A minibinder at the surface of a peptidyl-prolyl cis-trans isomerase

An arginine projected from a strand of the target, a peptidyl-prolyl cis-trans isomerase, placing a positive charge beside a patch of aromatic and aliphatic side chains. A 67-residue minibinder was varied against this site. Every structure and every effect on binding described here was computed, not measured.

Target sequence: MKVATISTNKGDIRLELFADKAPKTVANFEKLASEGFYDGLKFHRVIEDFMIQTGCPNGTGTGGPGYTFEDEFHPELKHSGPGVLSMANAGPNTNGSQFFITHVKTDWLDGKHSVFGQVIGDSQDVVDSIQQGDVMEKVSVTEE

Starting binder: KYKKVKLTSDKDLSKLDRKVLVALLEDIANGGGNPEFANRVFLDQLKAQNPDFDIDDYEYTVEEVDQ

Predicted structure:
Amino acid sequence: MKVATISTNKGDIRLELFADKAPKTVANFEKLASEGFYDGLKFHRVIEDFMIQTGCPNGTGTGGPGYTFEDEFHPELKHSGPGVLSMANAGPNTNGSQFFITHVKTDWLDGKHSVFGQVIGDSQDVVDSIQQGDVMEKVSVTEE
Amino acid sequence: KYKKVKLTSDKDLSKLDRKVLVALLEDIANGGGNPEFANRVFLDQLKAQNPDFDIDDYEYTVEEVDQ
């Protein structure tokens, strides 16, 4: 099982990554994490009772890794509750580096944003504590 | 510097959707010409909850602040 650990100034967020059902999206996230791309980036948008968004290298929501890639949808991967890890985008096939984690079910996003993981353990409490401007101090992916 | 948005009209939006609209407008204001690509989450929320949503129906002010 691939697990992402996002170490923040509020604690660790731990996420199962769905490498079997979303292999391209997980591979992109893992590559960027291994390069230190996410280290030091802010949660530039946090909306209470909706989601937290991050992964923008310039902290404004307009940045990415210098490329985009196609959407990767799977019928079993839906925005079905809190703790869903999904790609932010600017429309069809515009995935880059930005992602969000849900506070609540957001199923109107199904088929529009590529789900690629979920929060595990009790770390939803950390997700729910994140405020705009909080920082991802380190992002790592491990096999557990 | 950060460009902060304050809605001066809200025209039948829920409390949540007012926050989402502010986020969308701030991403546009701070994005330098291409903010809407990274903010489709917000537009999809607004349109799902408000089928007649039109961003041009809302009035707002912009203030620069230190981040």
């Amino acid at each position: 099982m691939k697990v992402a650990t996002i170490s923040t100034n509020k604690g660790d967020i731990r996420l199962e990554l769905f490498a079997d059902k979303a292999p391209k999206t997980v591979a992109n996230f893992e590559k960027l994490a291994s390069e230190g791309f996410y280290d030091g980036l802010k949660f530039h948008r946090v909306i209470e009772d909706f989601m937290i968004q991050t992964g923008c290298p310039n902290g404004t929501g307009t940045g990415g890794p210098g490329y985009t890639f196609e959407d990767e949808f799977h019928p079993e991967l839906k925005h079905s509750g809190p703790g869903v890890l999904s790609m932010a985008n600017a429309g069809p096939n515009t995935n880059g580096s930005q992602f969000f984690i849900t506070h609540v079910k957001t199923d109107w996003l199904d088929g529009k944003h590529s789900v690629f993981g979920q929060v595990i353990g009790d770390s939803q409490d950390v997700v729910d504590s994140i405020q705009q401007g909080d920082v991802m101090e380190k992002v790592s992916v491990t096999e557990e | 510097k950060y460009k902060k948005v304050k809605l001066t009209s809200d025209k039948d939006l829920s409390k949540l959707d007012r926050k989402v609209l502010v986020a969308l407008l701030e991403d546009i204001a701070n994005g330098g010409g291409n903010p809407e690509f990274a903010n489709r989450v917000f537009l999809d929320q607004l349109k799902a909850q408000n089928p007649d949503f039109d961003i041009d129906d809302y009035e707002y002010t912009v203030e620069e602040v230190d981040q």

In the starting model, binder E26 and D27, on helix 1, formed salt bridges with that arginine, target R45, while binder V20 and A23 lay against target I47. From helix 2, binder V41, F42 and Q45 gathered around target F50. Each mutant was compared with the template, meaning the best design up to that point. All mutations were in the binder.

1. The mutant combining V20->I and V41->M ranked lower than the starting design. In helix 1, I20 met target I47 and F50 as the valine had. In helix 2, V41 had rested against target F50, F100 and H113; the longer methionine reached M51, A88 and L109 but left H113. Binder D44 also lost its hydrogen bond to target H113, and binder Q45 drew away from target F50. The extra reach may have unsettled these neighbours, although neither mutation was tried alone.

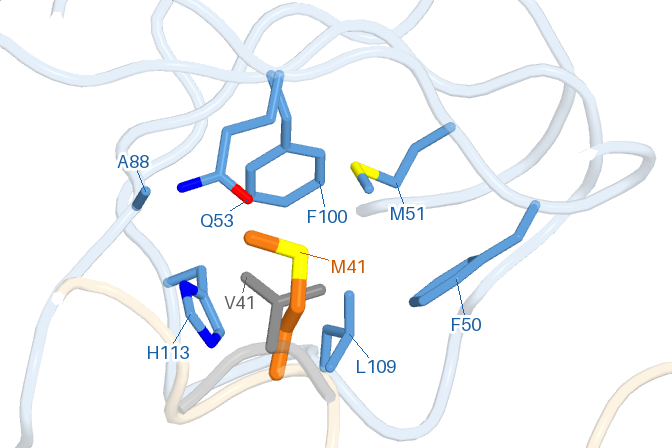
V41->M among target F50, M51, A88, F100, L109 and H113, with the old side chain in gray, the new one in orange and target residues in blue. Dashes in these pictures mark polar contacts in a single prediction; some don't hold up in repeat predictions, and the text doesn't count them.

2. With E26->K and V41->S, the design came out far behind in the prediction. It could no longer be placed reliably on the target. Lysine put a positive charge where helix 1 had offered a carboxylate to target R45, and serine put a small polar group where valine had met the target's aromatic rings. Either change could plausibly have done the damage.

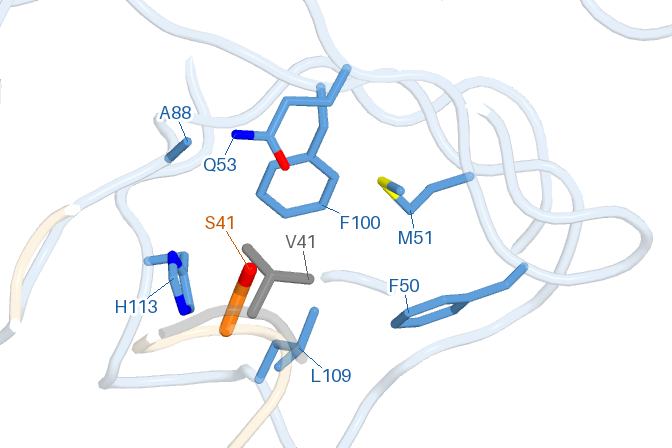
V41->S laid onto the template's pose, near target F50, M51, F100 and H113.

3. Pairing V20->P with D27->E ranked far lower. No dependable binding arrangement emerged. Proline lacks a backbone NH and could have distorted helix 1 where V20 had touched target I47 and F50. Glutamate kept the charge with which D27 had engaged target R45, but on a longer arm. Their separate effects remained unknown.

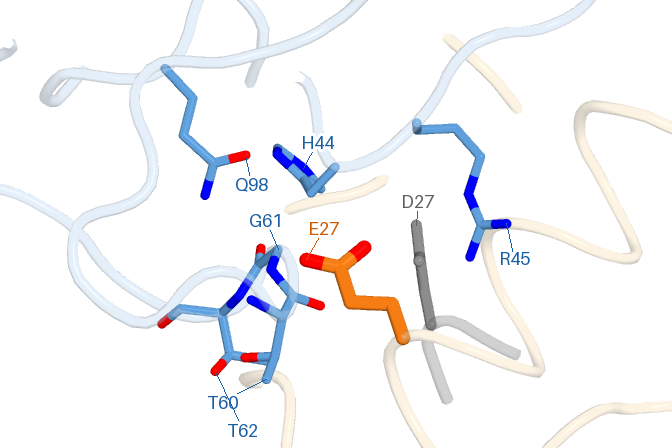
D27->E overlaid on the template's pose, with target R45, T60, G61, T62 and Q98.

4. Q45->M came out ahead in the prediction and became the template. The glutamine, in helix 2, had lain against target F50 and W108 and hydrogen-bonded to the tryptophan. Methionine kept the contact with both rings and gave up the hydrogen bond, and the salt bridge from binder K19 to target E48 also lapsed. A flexible, nonpolar side chain probably suited this aromatic surface better than an amide, which is costly to strip of water.

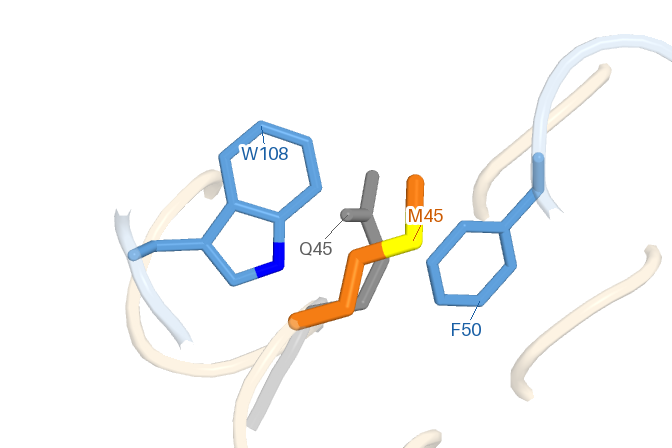
Q45->M beside target F50 and W108.

5. A23->H ranked far below the new template. The model gave no trustworthy placement for the binder. A23, in helix 1, had sat close against target R45 and made a backbone hydrogen bond with it. So close an approach probably left too little room for an imidazole ring.

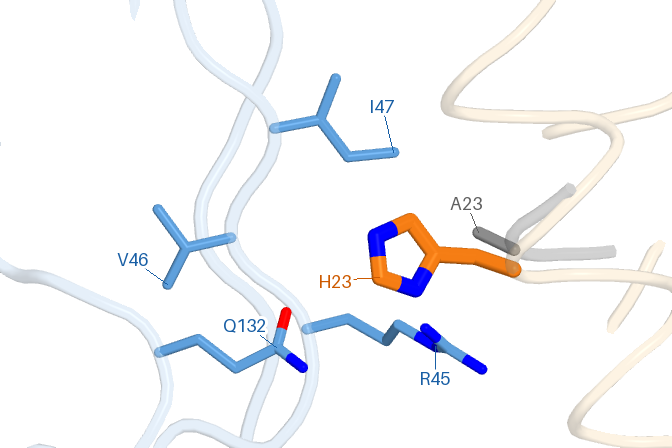
A23->H set onto the template's pose, next to target R45, V46, I47 and Q132.

6. The V41->R mutant fell far behind in the prediction. Its position on the target was left unresolved. In the template, this helix 2 valine occupied a pocket lined by target F50, M51, A88, F100 and H113. Arginine would have forced a long, charged group into largely nonpolar surroundings. Together with the methionine and serine mutants, this suggested a preference for a compact hydrophobic residue, though only arginine was tested alone.

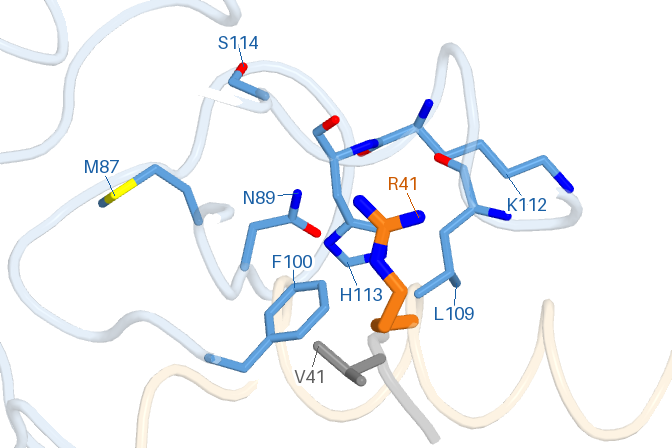
V41->R laid onto the template's pose, among target M87, N89, F100, L109, K112 and H113.

7. N39->D ranked far lower than the template. This residue, in the loop before helix 2, kept its hydrogen bond to target Q53 and newly touched target A88. Nearby, however, binder V41 lost contact with target M51, A88 and H113 while gaining L109, and binder R40 came close to the like charge of target K112. The binder's K19 regained its salt bridge to target E48. The setback may have reflected poorer seating of helix 2 in this mutant more than any fault in the aspartate's own contacts.

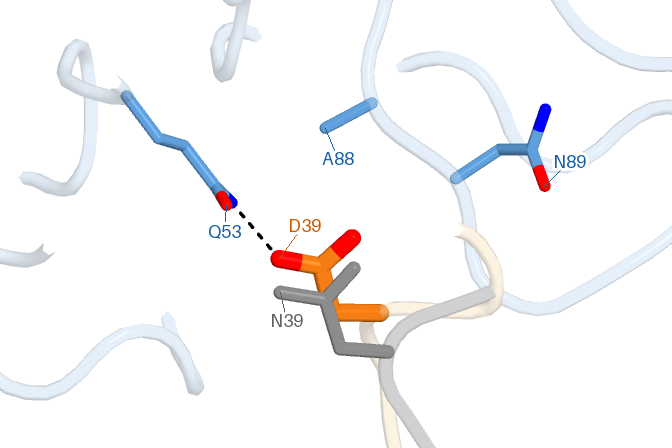
N39->D with target Q53, A88 and N89.

8. Together, E26->R and N39->L came out far behind in the prediction. No convincing complex was obtained. Arginine replaced the helix 1 partner of target R45 with a like charge, and the leucine side chain in the loop could not hydrogen-bond to target Q53. Both mutants with a positive residue at binder position 26 had now fared badly, which was consistent with repulsion, but each had carried a second mutation.

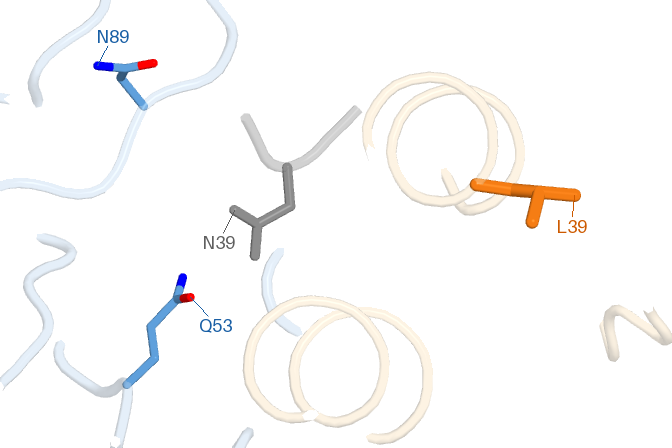
N39->L overlaid on the template's pose, near target Q53 and N89.

9. For V20->L, the ranking was far lower. Leucine met target I47 and F50 from helix 1, just as valine had. Elsewhere, binder V41 lost touch with target M51, binder N39 settled against target Q53, and binder K19 paired with target E48. These small changes did not explain so large a drop. As with the earlier isoleucine, added bulk may have altered the fit while leaving the partners the same.

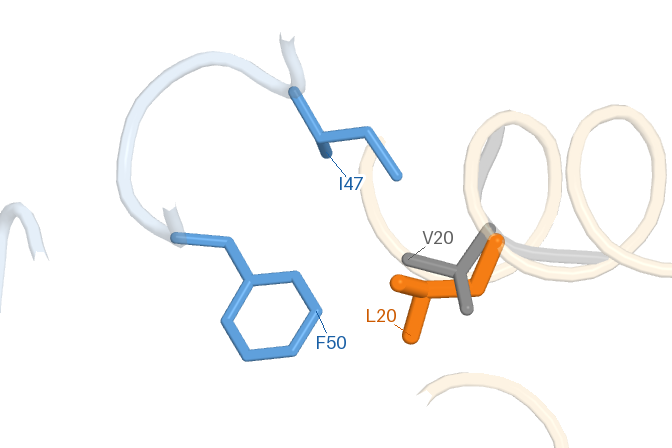
V20->L against target I47 and F50.

10. A23->L also ranked far lower. The leucine touched target I47 as well as R45, but the backbone hydrogen bond to R45 disappeared, as did the salt bridge between that arginine and binder E26. Taken with the histidine mutant, this implied that a large side chain here kept helix 1 from fitting closely around the arginine, whatever surface it added.

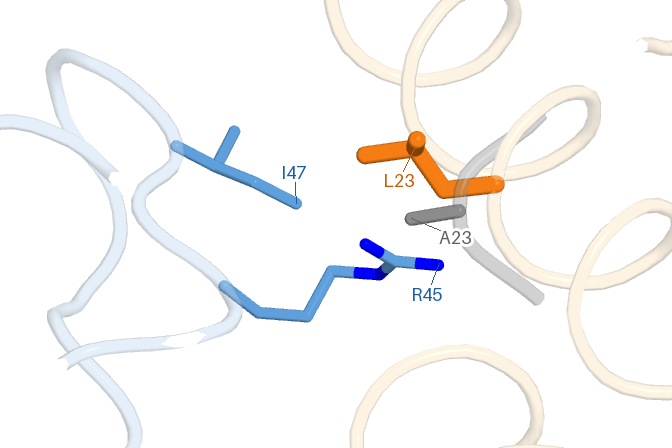
A23->L beside target R45 and I47.

11. The prediction put D44->Y far behind the template. The aspartate, in helix 2, had lain against target K112 and hydrogen-bonded to target H113. Tyrosine kept only the K112 contact, and the whole binder shifted. Binder Y2 and A23 lost their hydrogen bonds to target R45, and binder V20 left target I47. In the new arrangement, binder L24 met target I47 and F50, and binder K19 paired with target D49. A short acidic residue appeared to suit this histidine and lysine edge, where a bulky ring could not take over its role.

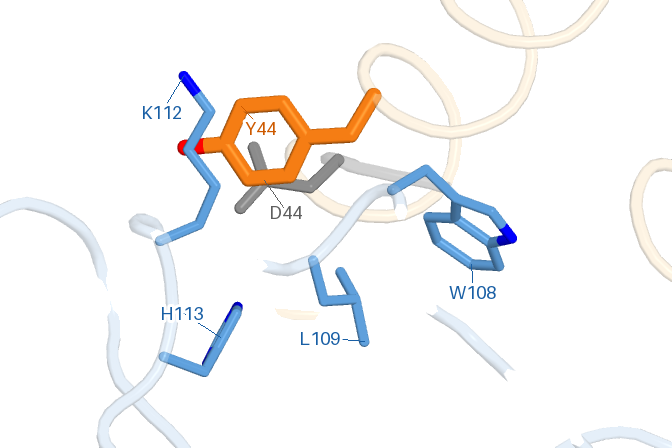
D44->Y near target W108, L109, K112 and H113.

12. R40->L ranked far below the template. The binder found no well-defined position. R40, early in helix 2, had formed a backbone-to-backbone hydrogen bond with target N89 and lain along the target loop of N89, A90 and G91. Leucine could in principle have made the same backbone bond, so the loss pointed to the side chain: a long one with a polar tip probably fitted this loop better than a branched, nonpolar one.

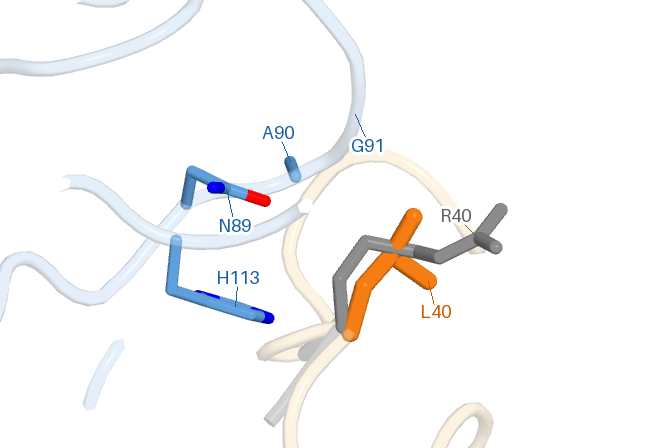
R40->L set onto the template's pose, with target N89, A90, G91 and H113.

13. The mutant carrying G31->H and N39->D came out ahead in the prediction, and both mutations entered the template. G31, in helix 1, had only grazed target T62, whereas histidine rested against it. D39 kept the loop's hydrogen bond to target Q53, and binder Y2 gained contact with target T60. Binder A23 lost its backbone hydrogen bond to target R45, and binder D27 its salt bridge to the same residue. Since N39->D alone had ranked far lower on the same template, the histidine made the difference, perhaps by supporting the binder against the target's threonine-bearing loop. Whether the aspartate helped in its company was not tested.

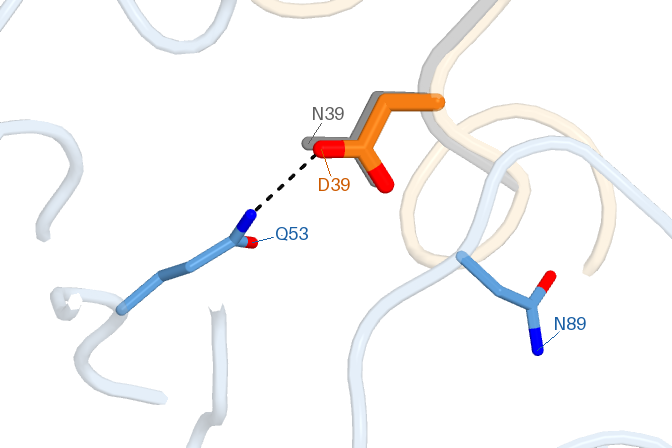
N39->D alongside target Q53 and N89.

14. D17->V ranked lower than this template. Neither residue at this helix 1 position made lasting contact with the target. Nearby, binder L16 gained contact with target F50, and binder K19 touched target I47 and paired with E48, so the contacts did not account for the decline. One possibility was an effect within the binder, since aspartate often stabilizes the start of a helix and valine does not.

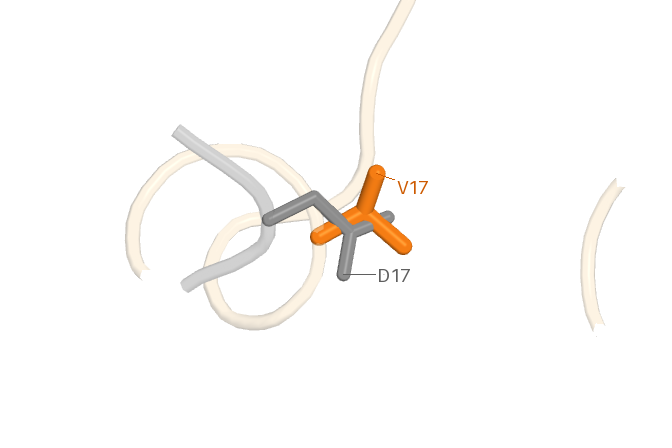
D17->V, with no target residue close enough to be drawn.

15. With R40->G, the design came out far behind in the prediction. The backbone hydrogen bond to target N89 survived, but the arginine's close contact with target N89 and A90 was gone. Binder Y2 left target T60 and binder V41 left target M51. Restored links from binder A23 and D27 to target R45, and from binder K19 to target E48, did not compensate. Like the leucine mutant, this suggested that the arginine side chain mattered in its own right; glycine may also have loosened helix 2.

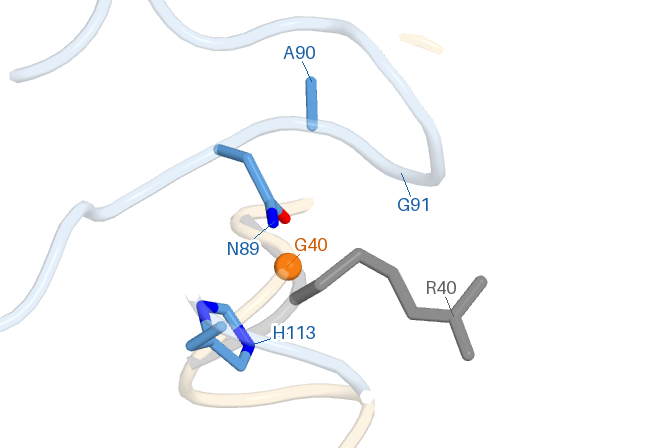
R40->G beside target N89, A90, G91 and H113.

16. M45->Y ranked higher and became the template. Tyrosine lay against target F50 and W108, the same partners methionine had met, and no other contact changed. The gain was presumably one of fit, with a broad, rigid ring complementing the aromatic surface better than a flexible chain. Both replacements at this helix 2 position thus pointed toward greater nonpolar contact.

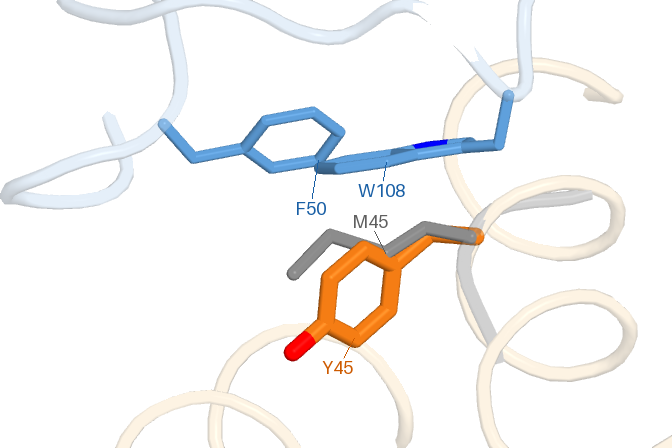
M45->Y against target F50 and W108.

This last mutant was the best overall. It differed from the start by G31->H, N39->D and Q45->Y, ranked far higher, and had a confidently predicted interface.

Final binder: KYKKVKLTSDKDLSKLDRKVLVALLEDIANHGGNPEFADRVFLDYLKAQNPDFDIDDYEYTVEEVDQ

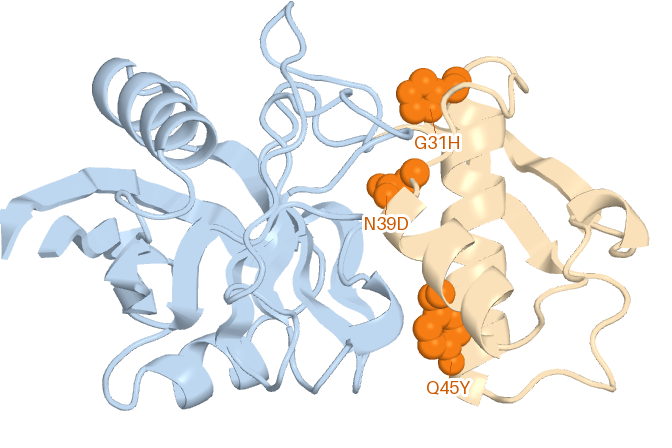
The final complex, with the target in pale blue, the binder in pale orange and the side chains that differ from the start as orange spheres.

The predictions favored a hydrophobic core centred on helix 2. Binder position 41 was best served by a compact valine in the pocket of target F50, M51, A88, F100 and H113, and position 45 by tyrosine, ahead of methionine and then glutamine, against target F50 and W108. Binder F42, beside target R45, I47 and M51, and binder A48, against target W108, completed this face but were never varied. On helix 1, the predictions favored small side chains: valine at position 20 against target I47 and F50, and alanine at position 23 against target R45.

Around the core, they favored binder R40 along target N89 to G91, binder D44 at target K112 and H113, and binder H31 against target T62. Binder D39, bonded to target Q53, was favored only alongside H31. An acid at binder position 26 facing target R45 was retained, on less direct evidence. The changes to avoid were added bulk at binder positions 20, 23 and 44, a long charged side chain at 41, leucine or glycine at 40, valine at 17, and probably a positive charge at 26. Fit at these positions appeared to count for more in predicted binding than extra contacts elsewhere.